How does a small protein grip a site that is both greasy and charged? On this face of dihydrofolate reductase, hydrophobic side chains lie among lysines, arginines and exposed loop backbone. A binder has to cover the nonpolar surface while giving the polar groups something in exchange for the water they lose.

Target: MLAAIWAQDENGLIGKENKLPWRLPNDLKFFKQMTESNTLVMGRKTFEGMGNRPLPNRHTIVLTHNRDYTAKGVMVMHSIDEVLAYEKETDGIIFIAGGSTIYKEFLPFCTVLYRTVIHHTFEGDSYFPTLDWEDWSMINVSQGETDEKNRYNHQFETYQRKETQSEDSPK

Starting minibinder: MDELERYLEEFKREFPDPDGLSEEEVRAYMERNPLTEEQYSDLVLLFVYLAYQDPDDPEIRYLDRMAEALIEVYEEMRRAARQ

Here is the predicted structure of the unmutated complex.
């Protein structure tokens, strides 16, 4: 199955100049817990922002239009259809890990969302794509602990896509 | 991540100046205090996360230099052990 995973501020901000305007170690722990032993899909710019270093104990897919692109330790794919074909052969979760264009392209195929909401407003230039929240049910929410290292109130939300409902459902 | 955090706190007490880290000193420390594979995995995740942080923050600069040094030595030792 496909799931999106991201952290945002109150306004949907996910980044500034390819950086995070916050430091939140609890979100890093959450990301580890969710993504370990699974697959990550990201755009080339996101992977380059990671220093071209794939995270251990995960399968990494880098998505790019550049058919000549290669990178060590990752699978390179060139289309949504290649990722969807890989999904059919994989028993684990495929996490869509950004950036914003990759989220936008894959959200129609995601059935689960893992969202960290940071209760603060930051300045930045990258936003999570607009979602129709009527299509989603919150199935879990967990409050993060604020401390000296985690200075912003935050929560971890899990959403599941609702089954498609027709107005002409058996009545 | 708690085990890694403890490891890094102990390392920082031994090497408080990130500009004074030598590969030889880091290797000697790691031979006395081996990282586990789980700690290494967490360290790589931390290192990636630090790339998204403010490079002018002194704490971030220290963590970045420390993580890079530990990762490089660990990977070198792992390669040597496989041969």
């Amino acid at each position: 199955m496909l799931a999106a995973i991201w952290a945002q501020d109150e306004n949907g901000l996910i980044g500034k100049e390819n950086k995070l305007p916050w430091r939140l170690p609890n979100d890093l722990k959450f990301f580890k817990q969710m993504t370990e032993s699974n697959t990550l899909v990201m755009g080339r710019k996101t992977f380059e922002g990671m220093g071209n270093r794939p995270l251990p104990n995960r399968h990494t897919i880098v998505l790019t239009h550049n058919r000549d692109y290669t990178a060590k330790g990752v699978m390179v794919m060139h289309s949504i259809d290649e990722v969807l074909a890989y999904e059919k052969e994989t028993d684990g979760i495929i996490f869509i890990a950004g950036g914003s264009t990759i989220y936008k392209e894959f959200l129609p195929f995601c059935t689960v969302l893992y969202r960290t909401v940071i209760h603060h407003t930051f300045e930045g230039d990258s936003y999570f794509p607009t979602l129709d929240w009527e299509d989603w049910s919150m199935i879990n929410v967990s409050q993060g602990e604020t401390d000296e290292k985690n200075r912003y109130n935050h929560q971890f939300e899990t959403y599941q896509r609702k089954e498609t409902q027709s107005e002409d459902s058996p009545k | 991540m708690d085990e890694l955090e403890r490891y890094l706190e102990e390392f920082k007490r031994e090497f408080p100046d990130p500009d004074g880290l030598s590969e030889e000193e880091v290797r000697a420390y790691m031979e006395r205090n081996p990282l586990t594979e789980e700690q290494y995995s967490d360290l790589v995740l931390l290192f990636v996360y630090l790339a998204y942080q403010d490079p002018d923050d002194p704490e971030i600069r220290y963590l970045d230099r420390m993580a890079e040094a530990l990762i490089e030595v660990y990977e070198e030792m792992r390669r040597a052990a496989r041969q």

Every structure here, and every gain, loss or tie, is a computational estimate rather than a measurement. Each candidate modifies the working design, meaning the best so far. Edited residues belong to the binder, and the partners they touch belong to the target.

## Candidate 1

M1 rests against target K29. Y52, in helix 3, touches L20 and M50 and hydrogen-bonds to the backbones of L20 and T46. What does M1Q+Y52W do?

Prediction: The modelled interface deteriorates sharply. W52 keeps L20 and M50 but loses the T46 bond, and Q1 leaves K29. Either loss could be responsible.

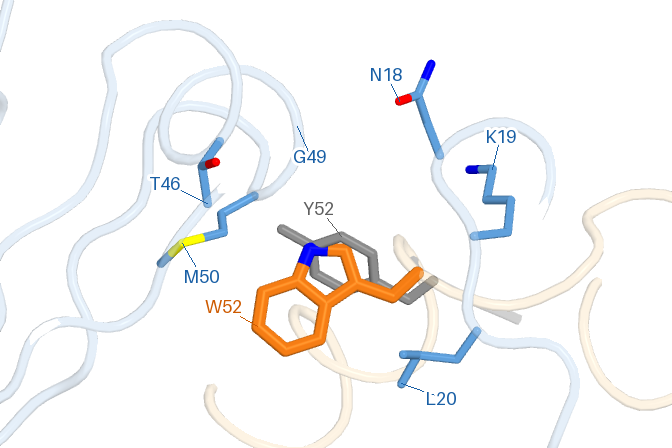
Y52W near target L20, T46 and M50, with the old side chain gray, the new one orange and target residues blue. The close-ups each come from a single predicted structure, whose polar contacts are dashed; the description keeps to bonds found in a majority of the models.

## Candidate 2

In helix 3, V44 touches target R53 and P56, while L45 sits among L28, F31, K32 and L55. How does V44Q+L45V fare?

Prediction: There is a large deterioration. V45 trades F31 for P56, Q44 loses R53, and binder E75 loses its salt bridge to R53. Valine may be too short to reach F31.

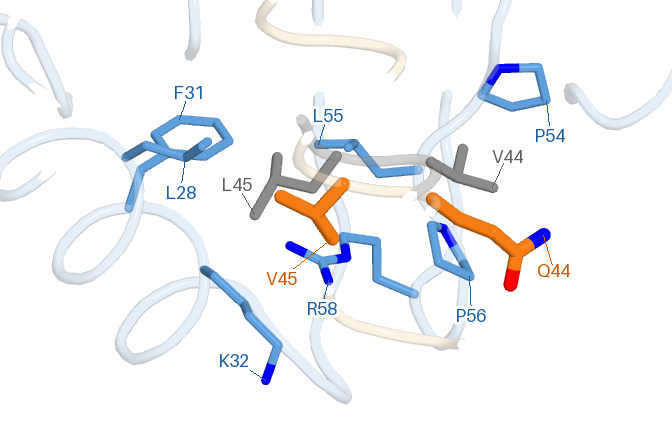
V44Q+L45V beside target L28, F31, L55 and P56.

## Candidate 3

On the same helix, D42 forms a salt bridge with target K32, close to the like-charged E36. Y49 contacts L20 and L28 and hydrogen-bonds to the L24 backbone. What follows from D42Q+Y49I?

Prediction: The modelled interface deteriorates severely, and the binder cannot be placed reliably. Removing both a charge and a hydrogen-bonding ring plausibly costs it its footing.

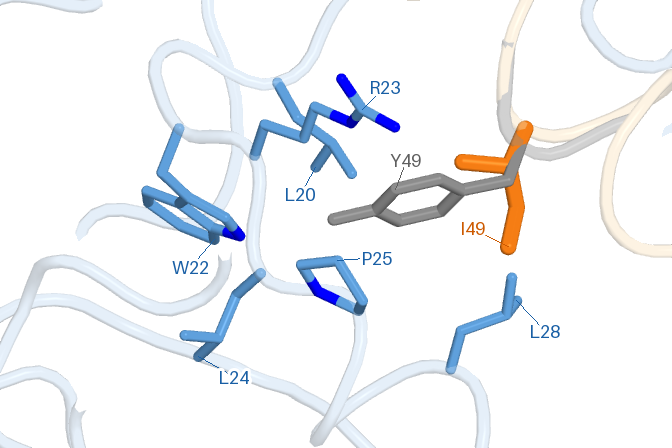
Y49I, laid onto the earlier design's pose, near target L20, L24 and L28.

## Candidate 4

D42 pairs with target K32, L46 in helix 3 grazes L28, and E75 in helix 4 pairs with R53. What about D42E+L46F+E75D?

Prediction: The modelled interface deteriorates greatly. F46 settles against L28 and D75 keeps its pairing, but E42 touches K32 without a salt bridge, and binder I60 loses R23. Geometry at position 42 may matter as well as charge.

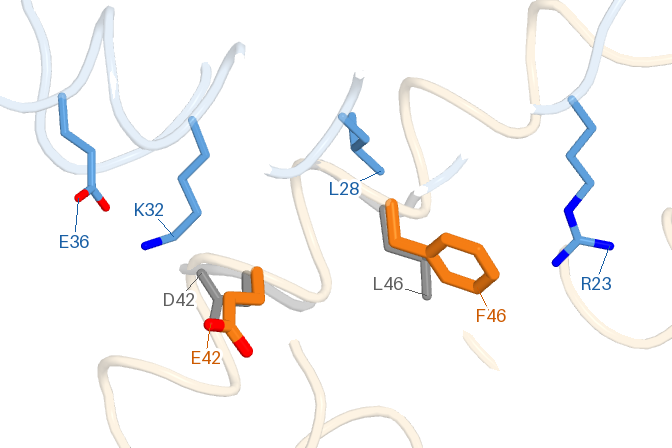
D42E+L46F near target L28, K32 and E36.

## Candidate 5

M30, in helix 2, has no lasting target contact, while Y52 engages L20, T46 and M50. Where does M30L+Y52Q lead?

Prediction: The modelled interface deteriorates. L30 remains uninvolved, Q52 retains only L20, and binder L45 loses F31. Glutamine probably cannot replace the ring's breadth and reach.

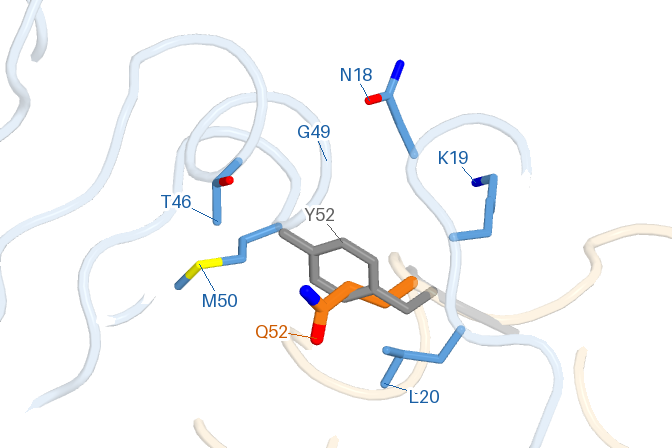
Y52Q among target L20, T46 and M50.

## Candidate 6

M1 lies against target K29, and E75 pairs with R53. What happens with M1V+E75T?

Prediction: A steep deterioration follows. Neither new residue holds a target contact, and binder V44 also loses R53. The shorter side chains likely fall out of reach, and threonine offers no charge.

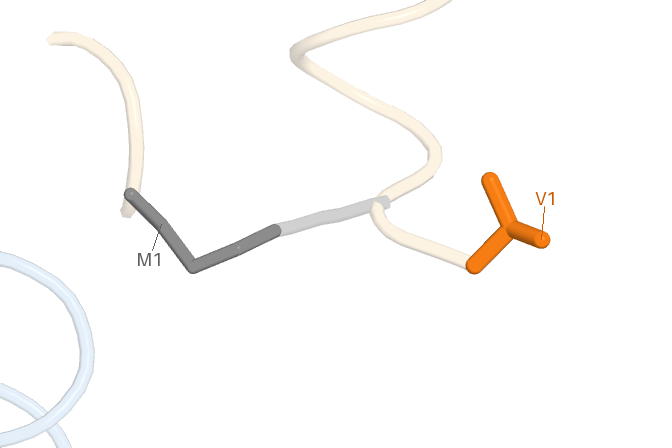
M1V, with the old binder laid onto the new pose and no target residue near enough to draw.

## Candidate 7

E5, in helix 1, brushes target K149, and Y52 spans L20, T46 and M50. What is the effect of E5P+Y52R?

Prediction: The modelled interface deteriorates markedly. R52 keeps L20 but loses T46 and M50, while P5 makes no steady contact. A charge may suit this partly hydrophobic spot poorly, and proline may disturb its helix.

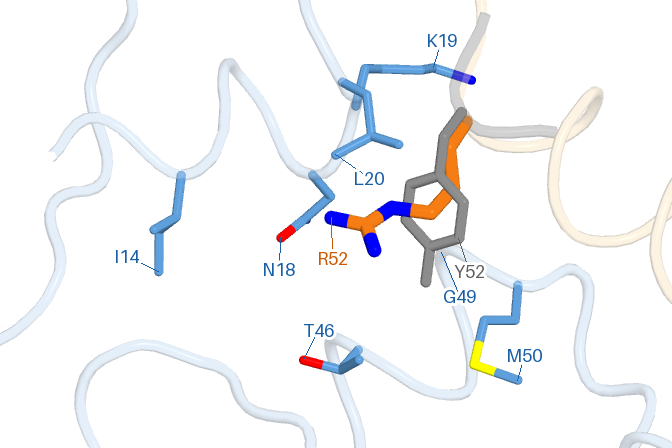
Y52R near target I14, L20, T46 and M50.

## Candidate 8

E9 in helix 1 skims target K149, L45 contacts L28, F31, K32 and L55, and I60 in helix 4 leans on R23. How does E9A+L45F+I60K compare?

Prediction: The result is a deterioration. F45 gains P56 and R58 but loses F31, A9 and K60 hold no contacts, and binder E38 loses its salt bridge to K32. The ring may fit less well than leucine, and R23 may repel the new lysine.

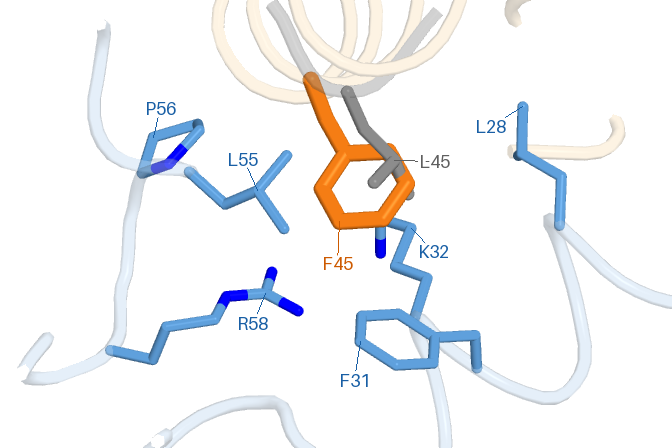
L45F among target F31, L55, P56 and R58.

## Candidate 9

G20 lies in a loop without a target partner. In helix 3, F47 grazes R53, and the A51 backbone hydrogen-bonds to K19. What does G20A+F47Y+A51K bring?

Prediction: The modelled interface improves, and all three edits enter the working design. The contacts are essentially unchanged, so they do not explain the gain.

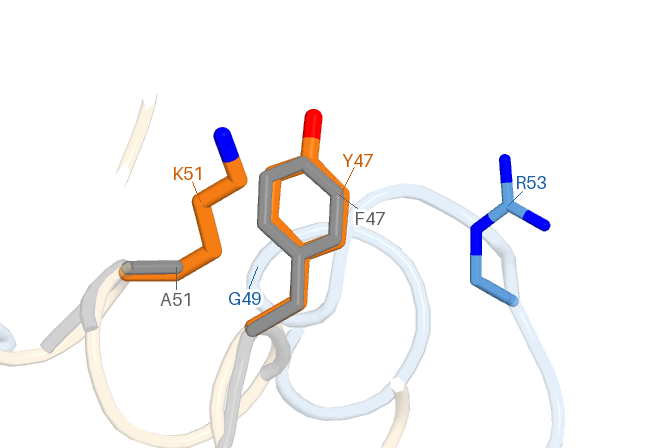
F47Y+A51K beside target G49 and R53.

## Candidate 10

S41, in helix 3, touches target P56 and hydrogen-bonds to N57, while L46 only brushes L28. How does the interface respond to S41I+L46R?

Prediction: It deteriorates sharply in the model. I41 touches P56 and N57 without the hydrogen bond, R46 remains marginal, and binder L45 loses F31. The missing serine hydroxyl is one likely cost.

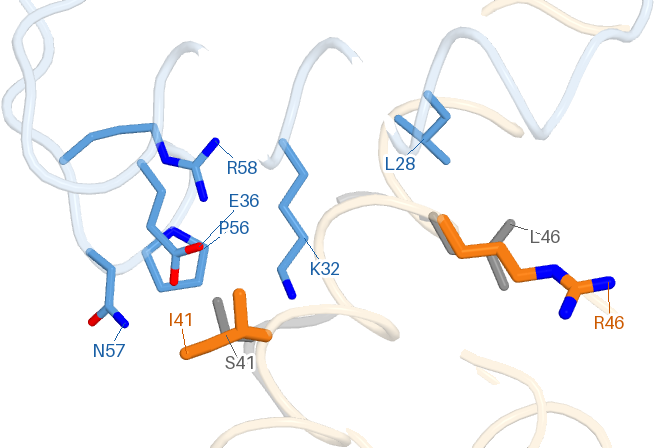
S41I+L46R near target L28, P56 and N57.

## Candidate 11

D42 pairs with target K32, L46 skims L28, and Y49 engages L20, L28 and the L24 backbone. What comes of D42V+L46V+Y49L?

Prediction: The modelled interface deteriorates heavily. V42 touches K32 but cannot form a salt bridge, V46 loses contact, and L49 keeps only L28. Binder S41 also shifts from P56 and N57 to E36. Nonpolar contact alone seems a poor substitute for these polar bonds.

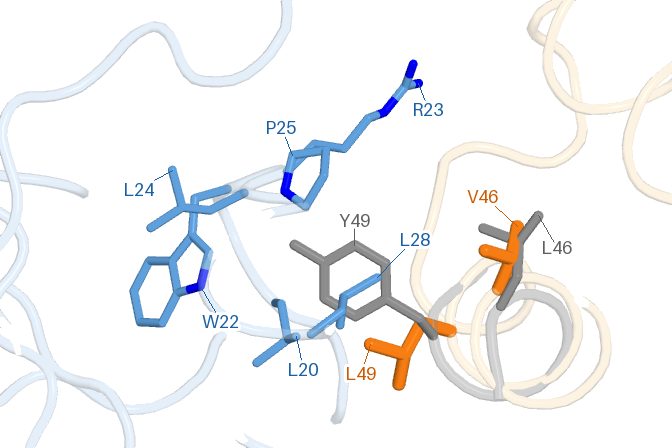
L46V+Y49L near target L20, L24 and L28.

## Candidate 12

T36 is a loop residue with no steady partner, and V48 in helix 3 rests on target M50 and L55. What does T36S+V48A do?

Prediction: The modelled interface improves, and both edits are carried forward. S36 stays uninvolved and A48 keeps only M50, but binder K51 now reaches M50 and binder I71 reaches R53. Alanine may let the helices settle closer, though its effect is not isolated.

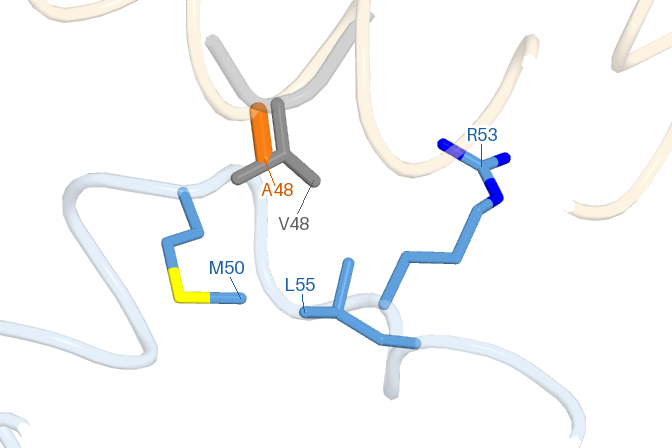
V48A beside target M50, R53 and L55.

## Candidate 13

Neither K12 in helix 1 nor E72 in helix 4 steadily touches the target. How does K12R+E72D fare?

Prediction: The modelled interface holds about level, and the working design stays. R12 remains free, while D72 gains a salt bridge to R53 and binder E59 loses one to R23. The two may offset each other.

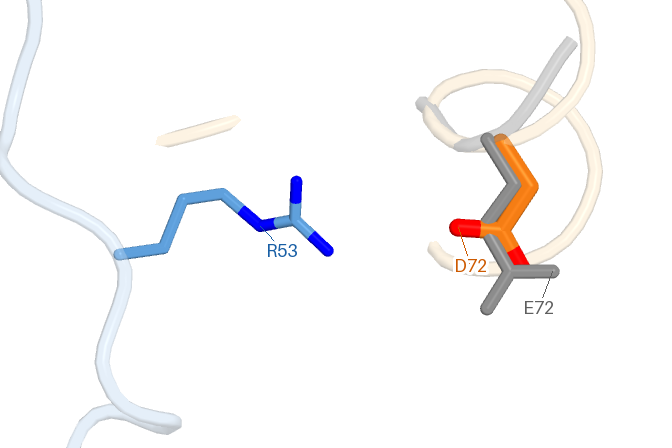
E72D beside target R53.

## Candidate 14

Y52 now touches target K19 as well as L20 and M50, and still bonds to T46. M66 and E68, in helix 4, have no steady partners. What about Y52M+M66Q+E68D?

Prediction: The modelled interface deteriorates. Q66 and D68 stay out of contact, and M52 retains L20 and M50 but loses K19 and T46. Every replacement tried for Y52 loses the T46 bond, which suggests that the tyrosine hydroxyl matters.

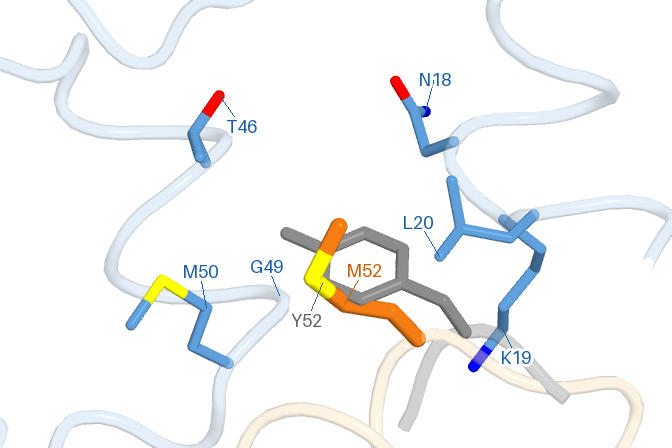
Y52M among target K19, L20, T46 and M50.

## Candidate 15

M66, E72 and A80 all lie in helix 4 without lasting target contacts. What follows from M66Q+E72D+A80E?

Prediction: The modelled interface is about as good as before, and the edits are not kept. Only D72 finds a partner, again R53. That arginine already pairs with binder E75, so another acid may add little.

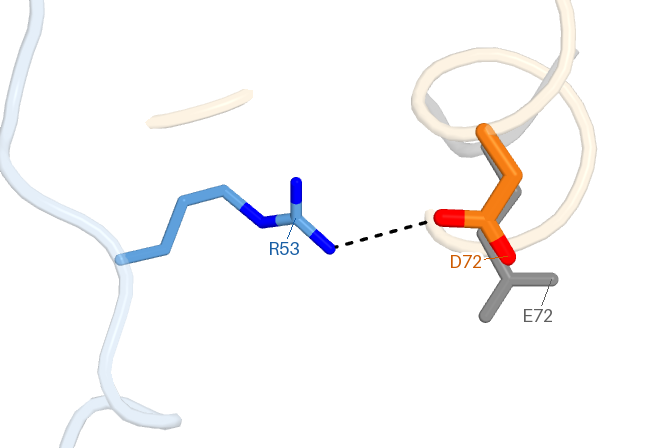
E72D next to target R53.

## What this target wants

The best design overall is candidate 12, which carries G20A+T36S+F47Y+V48A+A51K and has a confidently predicted interface that improves on the start.

Final sequence: MDELERYLEEFKREFPDPDALSEEEVRAYMERNPLSEEQYSDLVLLYAYLKYQDPDDPEIRYLDRMAEALIEVYEEMRRAARQ

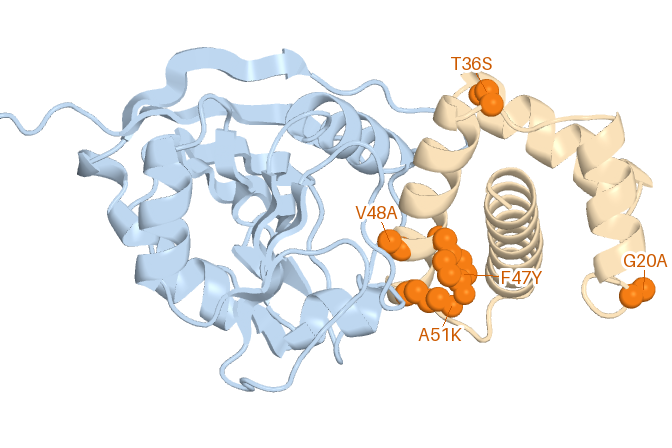
The final complex, with the target pale blue, the binder pale orange and side chains that differ from the start as orange spheres.

Because the edits come in groups, each position's role is an inference. The predictions favor an interface carried by binder helix 3, with leucine at 45 reaching target F31 and tyrosines at 49 and 52 that cover hydrophobic surface while bonding to the target backbone at L24 and T46. They also favor a small hydrogen-bonding side chain at 41 and accommodate alanine at 48.

Around this core, they favor acids facing the target's basic residues: binder E38 and D42 toward K32, E59 toward R23, and E75 toward R53. Binder M1 and I60 add nonpolar contact with K29 and R23.

They disfavor designs that replace either tyrosine, resize L45, or give up the polar bonds at 41 and 42, and they show no clear benefit from an additional salt bridge to target R53.